A tryptophan on a helix of the BFN domain-containing protein from Leptospira perolatii marks the site addressed here, alongside two methionines, a tyrosine and several small or charged residues. The binder is a helical miniprotein of 87 residues. All structures and binding outcomes are predictions, with no experimental measurements behind them.

Target sequence: MKIRFLKTDTRMDEMTCYLEDGSLVSYPLPRQGILPHDLIYLLVETLLGWEDGFFGSLARKEDMIYQIGQKGGVVSEQNIHTLQIEALVESFKAELWMGGHESPYFAESLVMACNARGVPTPMIAKSELEKMRLKFAETGILWDRLSASEYIDFEYSPYVSIPD

Starting binder, the initial lead: MRRLSLSSDGTFEHIERGMEYVLEEYPEQREVFEEYLEMAEELMESENPDEEFVKLSDEFLKETGNWDLFFLFIFYYLALRDRRRRQ

Predicted complex (target, then binder):
């Protein structure tokens, strides 16, 4: 599956997923002064190596009971990782608004977020969280340099890590 | 427009900037969000502020459905708590 993050000439950028059957699914990317929510989500899912997050489920064309960025989907074993990744993304977004380095509030806010979503807090090593923050910084430089009509493409496979 | 004002700490300025970005997308939620920020400031004086904040944040999320403001609200509370603990 190819995933395109397109800069537009408006306040709404665009993510397009090019499915293996030749169909397309597009999602709006509101400008919030930081990396788009769905781009952060893709980087987090990829670095965790979880195959049952939003992008993994979309690539396998599973029934989507969860929409990316959606509030309060029904909790099931099939969507626990999706809801945990959402909580991680939301905690990282708050950190990114604060300058993008490790916040003293991250761990406690993640617990509160997972509780509000009705899922257990995932156990993630501090070194893995730092890898994510470094990836946000690297990707942010590329994203901020894009002009209208320019894009970043990712190659996603539900069976292997995403290429650079 | 924002009542965060009293800290010279860059933390509150960054949190406020995030709030403004989200409120540009959801301008109709500004008044209710500012009321909740005031309530979080007031509950800081209570006997069990952490327990009260969990309830208040749940109410905010039920009322607005806004996860971005919910996380900024949590960060705001934790920043207030840290400031109080350092005094």
């Amino acid at each position: 599956m190819k995933i395109r993050f397109l800069k537009t000439d408006t306040r709404m950028d665009e993510m397009t997923c090019y499915l293996e059957d030749g169909s397309l699914v597009s999602y709006p990317l509101p400008r919030q002064g930081i990396l788009p929510h769905d781009l952060i989500y893709l980087l987090v899912e990829t670095l965790l190596g979880w195959e049952d997050g939003f992008f993994g489920s979309l690539a396998r064309k599973e029934d989507m009971i969860y929409q990316i960025g959606q509030k309060g989907g029904v909790v099931s074993e099939q969507n626990i990782h999706t809801l945990q990744i959402e909580a991680l993304v939301e905690s990282f977004k708050a950190e990114l608004w604060m300058g993008g380095h490790e916040s003293p509030y991250f761990a406690e806010s993640l617990v509160m977020a997972c509780n509000a979503r009705g899922v257990p807090t995932p156990m993630i090593a501090k070194s893995e969280l730092e890898k994510m923050r470094l990836k946000f910084a690297e990707t942010g430089i590329l994203w901020d340099r894009l002009s209208a009509s320019e894009y970043i493409d990712f190659e996603y496979s539900p069976y292997v890590s995403i290429p650079d | 427009m924002r009542r965060l004002s009293l800290s010279s700490d860059g933390t509150f300025e960054h949190i406020e900037r995030g709030m403004e970005y989200v409120l540009e997308e959801y301008p109709e939620q500004r008044e209710v969000f500012e009321e909740y920020l005031e309530m979080a400031e007031e509950l800081m004086e209570s006997e069990n502020p952490d327990e009260e904040f969990v309830k208040l944040s749940d109410e905010f999320l039920k009322e607005t459905g806004n996860w971005d403001l919910f996380f900024l609200f949590i960060f705001y509370y934790l920043a207030l708590r840290d400031r109080r603990r350092r005094q």

The first mutant combines Y21M in binder helix 1 with W67M in helix 4. Y21 lies against target Q32 and G33, and W67 against target E90, A116 and R117. In predicted binding, the pair roughly matches the current lead and is not kept. M21 retains only target G33 and M67 only target E90, suggesting that the other ring contacts add little.

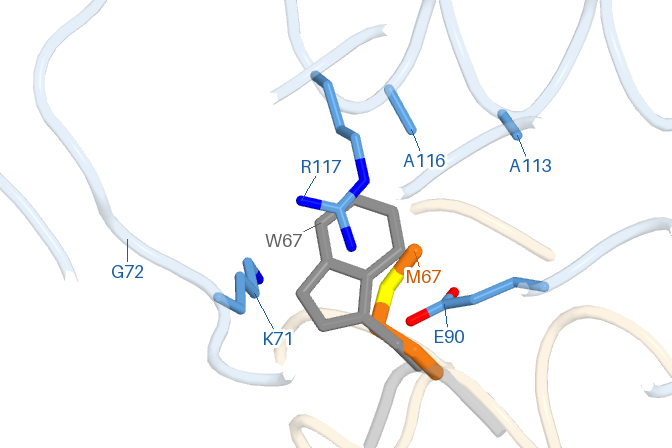
W67M, with the old side chain gray, the new one orange, and target residues including E90, A116 and R117 blue. These views use one predicted model apiece and draw its polar contacts as dashes; the text goes by what most predictions agree on, which may be fewer bonds.

F75L and L78D alter helix 4, where F75 sits among target A94, M98, S103, Y105 and S109, and L78 meets target Y105 and E108. If both replacements are made, binding is likely to be far poorer. The complex cannot be modelled reliably, so contacts offer no explanation.

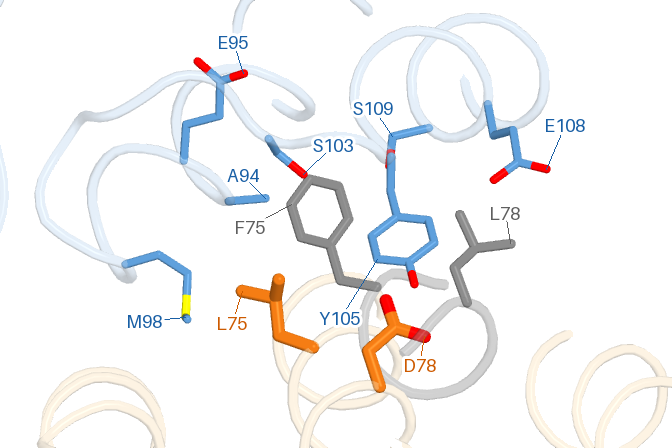
F75L and L78D beside target A94, M98, Y105 and E108.

F53N, at a helix 3 residue resting on target M112, is paired with F75K, at the ring between target A94 and Y105. Predicted affinity drops sharply. N53 only grazes target M112, while K75 hydrogen-bonds to target S109 but loses target M98, S103 and Y105. Lost nonpolar packing at either position could be responsible.

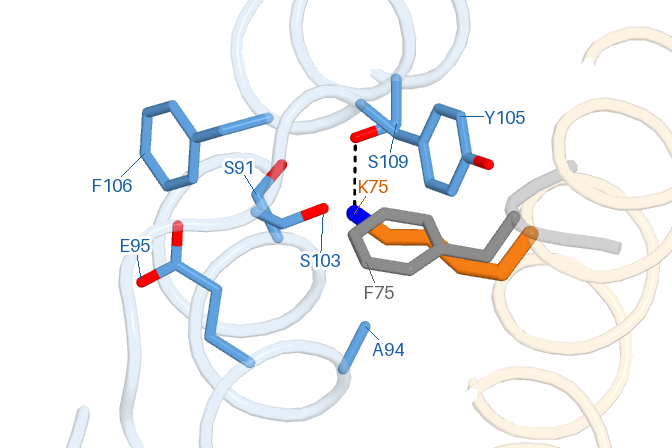
F75K among target A94, S103, Y105 and S109.

E25L replaces a helix 1 glutamate that touches target P30 and hydrogen-bonds to target Q32. This form is predicted to grip the target more tightly and becomes the current lead. L25 lies against target Q32 and W97, and binder Y21 now reaches that tryptophan too. Covering the indole with nonpolar groups probably outweighs the hydrogen bonds to target Q32 lost from binder positions 25 and 68.

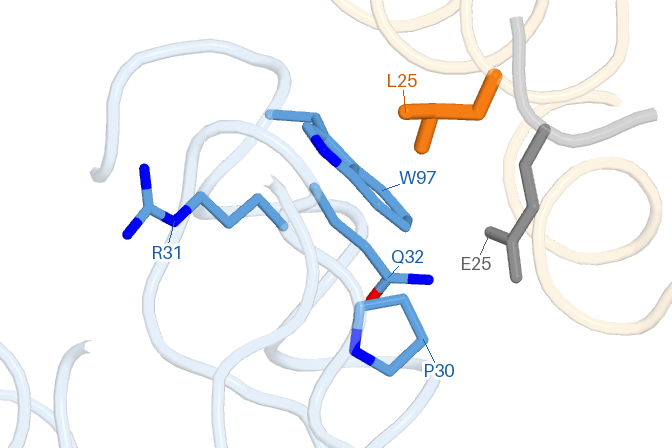
E25L beside target P30, Q32 and W97.

Y21N changes the tyrosine now touching target W97, and V54I changes a helix 3 residue at the fringe of target M112. The mutant should bind more avidly than the current lead, and both replacements are carried forward. N21 stays against target W97 and hydrogen-bonds to its backbone, whereas I54 remains peripheral. The new bond is a plausible cause, although neither replacement is tested alone.

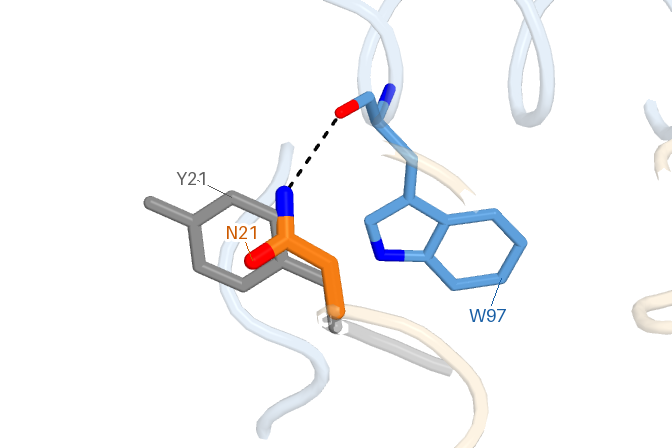
Y21N beside target W97.

F71A and L72E affect neighbours in helix 4. F71 spans target A87, E90, S91, S109 and A113, and L72 meets target A94 and M98. Binding is expected to stay about level with the current lead, which is retained. A71 keeps only target E90, and E72 makes little contact. Binder F75 gains target E95, but the contacts do not explain why so much lost packing is tolerated.

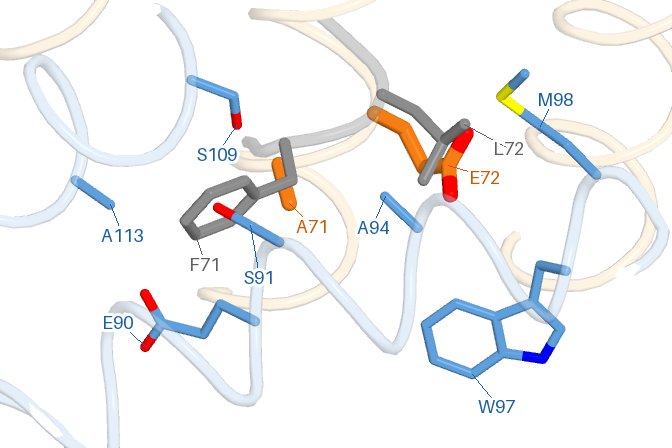
F71A and L72E near target E90, A94, W97 and M98.

L25I changes the leucine against target Q32 and W97, while I74Y changes a helix 4 residue against target S109 and M112. In the prediction, this pair underperforms the current lead. I25 keeps the same partners, but Y74 loses target S109, and binder F53 loses target M112. The larger ring may displace F53, though an effect of isoleucine's branching cannot be excluded.

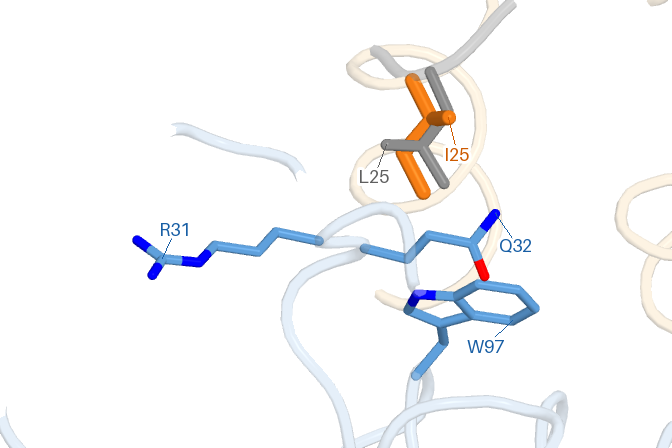
L25I beside target R31, Q32 and W97.

G18P replaces a helix 1 glycine that just brushes target W97 and M98. With this replacement, binding is likely to be poorer. P18 contacts both residues, but binder N21 loses its hydrogen bond to the target backbone, and binder T11 and H14 lose target Y105 and M98, respectively. Proline probably distorts the helix that aligns these side chains.

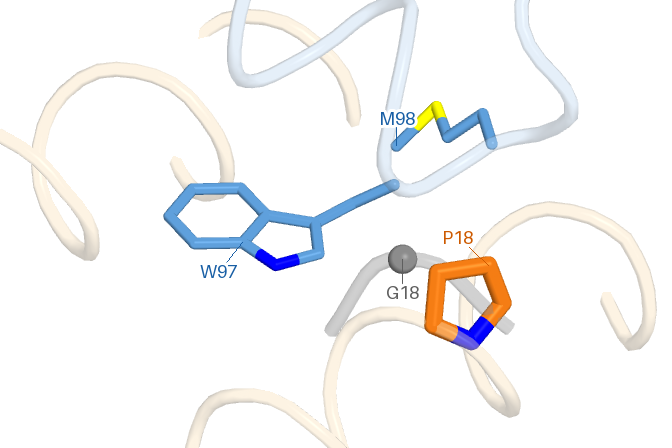
G18P beside target W97 and M98.

D68E and L78P both fall in helix 4. D68 forms a salt bridge with target K93 and touches target W97, and L78 meets target Y105 and E108. Predicted affinity falls steeply. E68 keeps the bridge and P78 its partners, yet binder N21 and L25 lose their packing against target W97. A proline-strained helix or the longer acid may shift the binder.

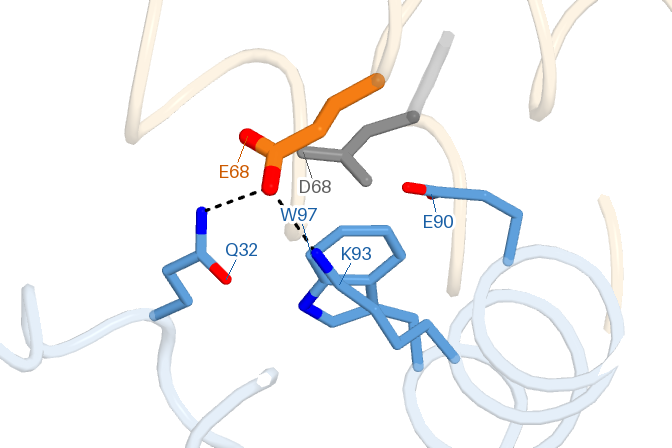
D68E among target Q32, E90, K93 and W97.

R17Y alters a helix 1 residue skirting target W97, M98 and G99, and L78E alters the leucine on target Y105 and E108. This form is modelled to hold the target about as tightly as the current lead and is not adopted. Y17 settles against target M98 and G99, while E78 keeps its partners but brings negative charge near target E108. The effects may cancel, or both may be small.

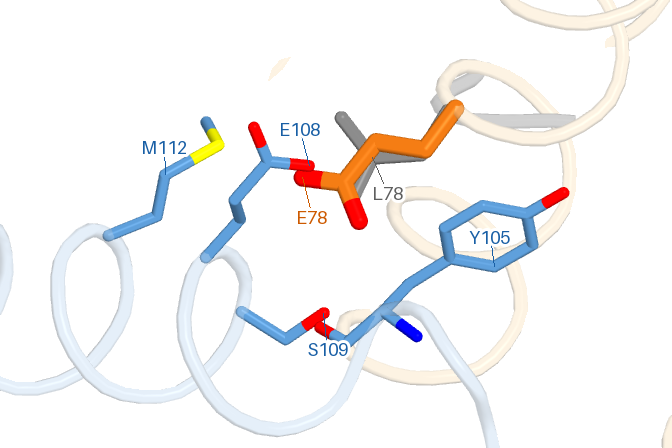
L78E beside target Y105, E108 and S109.

D68P replaces the aspartate that meets target K93 and W97, and L78W replaces the leucine beside target Y105 and E108. The mutant should bind much as the current lead does, so the lead is unchanged. P68 still touches target W97, and W78 keeps both partners, but the salt bridges from binder positions 68 and 81 disappear. They may be dispensable, or the larger ring may compensate. Proline is also generally easier to accommodate near the start of a helix.

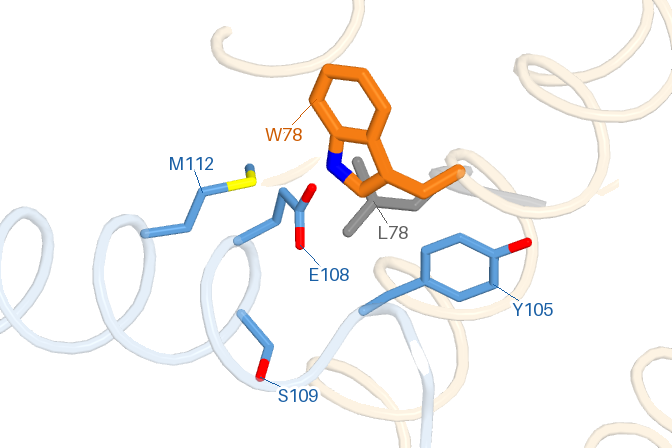
L78W near target Y105, E108 and M112.

D68F alone replaces the same aspartate next to target K93 and W97. Binding is expected to decrease greatly relative to the current lead. F68 contacts target E90, K93 and W97 without a salt bridge. Because the D68P mutant tolerates losing that bridge, the likelier problem is a bulky nonpolar ring crowding charged groups.

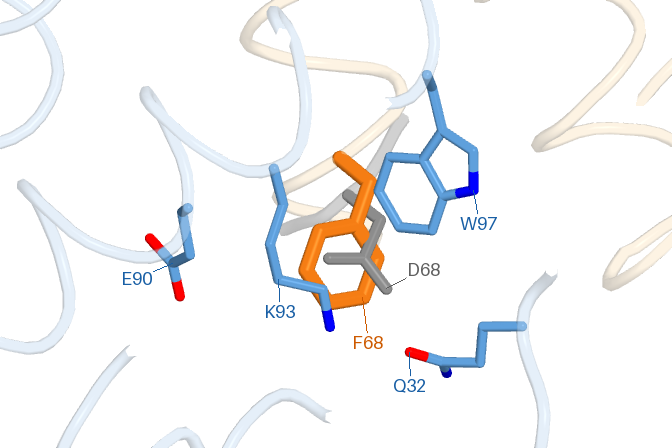
D68F among target E90, K93 and W97.

T11I changes a helix 1 residue touching target Y105, and M39K changes a helix 2 residue with no persistent target contact. Computed binding is about equal to that of the current lead, and neither is kept. I11 adds target P104, and binder H14 hydrogen-bonds to the backbone of target M98, while K39 stays off the interface. These additions appear to bring little net benefit.

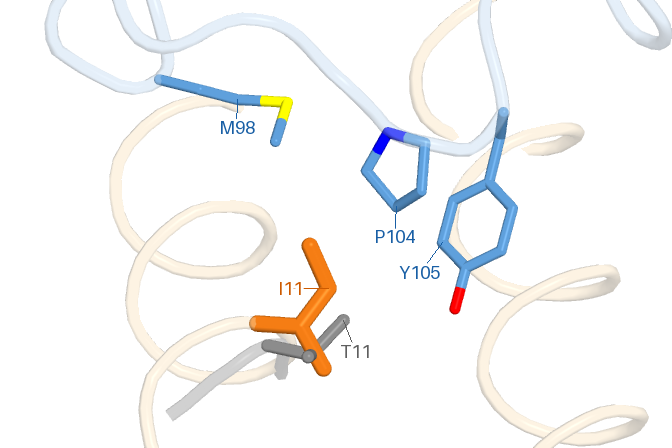
T11I beside target M98, P104 and Y105.

F53E replaces the ring on target M112, and L78T the leucine on target Y105 and E108. If both are made, binding is likely to be much weaker. E53 loses the methionine and sits near the like-charged target E108, while T78 keeps only target Y105. Repulsion and reduced nonpolar cover may both contribute.

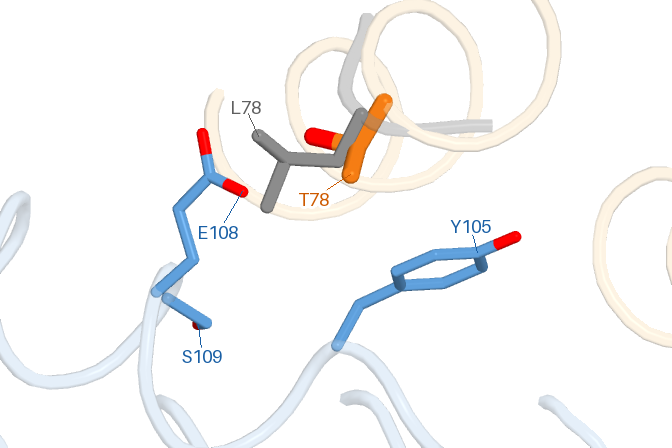
L78T beside target Y105, E108 and S109.

H14S changes a helix 1 residue on target M98, and F71I changes the ring spanning target A87, E90, S91, S109 and A113. Predicted affinity goes up, and the mutant becomes the current lead. S14 retains target M98, and I71 meets target E90, S91 and A94. Binder L72 regains target W97, and binder D68 again hydrogen-bonds to target Q32, though it also nears the like-charged target E90. The smaller side chains may let the helices seat better, but their contributions cannot be separated.

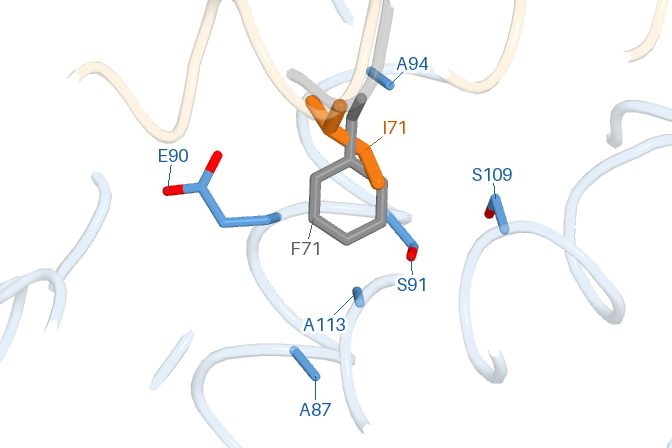
F71I among target E90, S91, A94 and A113.

The best design overall carries H14S, Y21N, E25L, V54I and F71I. It is predicted to bind far better than the start, and its interface is modelled with confidence.

Final binder: MRRLSLSSDGTFESIERGMENVLELYPEQREVFEEYLEMAEELMESENPDEEFIKLSDEFLKETGNWDLFILFIFYYLALRDRRRRQ

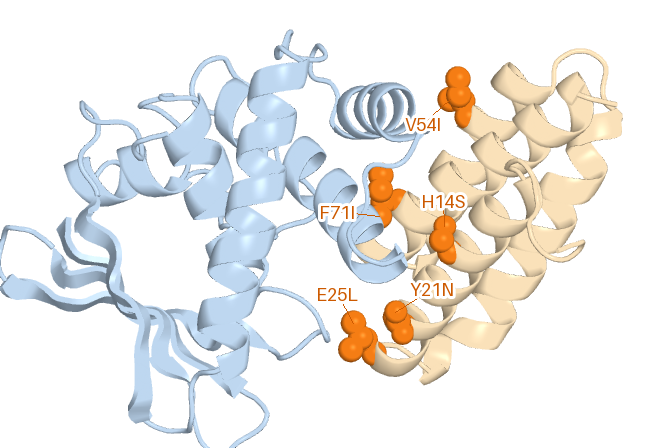
The final complex, with the target pale blue, the binder pale orange, and side chains that differ from the start as orange spheres.

The predictions favor a binder that surrounds target W97 and M98 with nonpolar side chains, here I15, V22, L25 and L72. Leucine at binder position 25 is the only gain shown in isolation. Asparagine at 21, which bonds to the target backbone, and the smaller S14 and I71 are supported as parts of pairs.

The predictions also favor keeping binder F75 between target A94, M98 and Y105, and binder F53 and I74 against target M112, although this evidence likewise comes from paired replacements. Aspartate suits binder position 68 beside target K93, while position 78 accepts glutamate or tryptophan in the combinations tried. They disfavor a bulky ring at binder position 68 and proline at 18, and, less certainly, polar residues at 53, loss of the ring at 75 and proline at 78.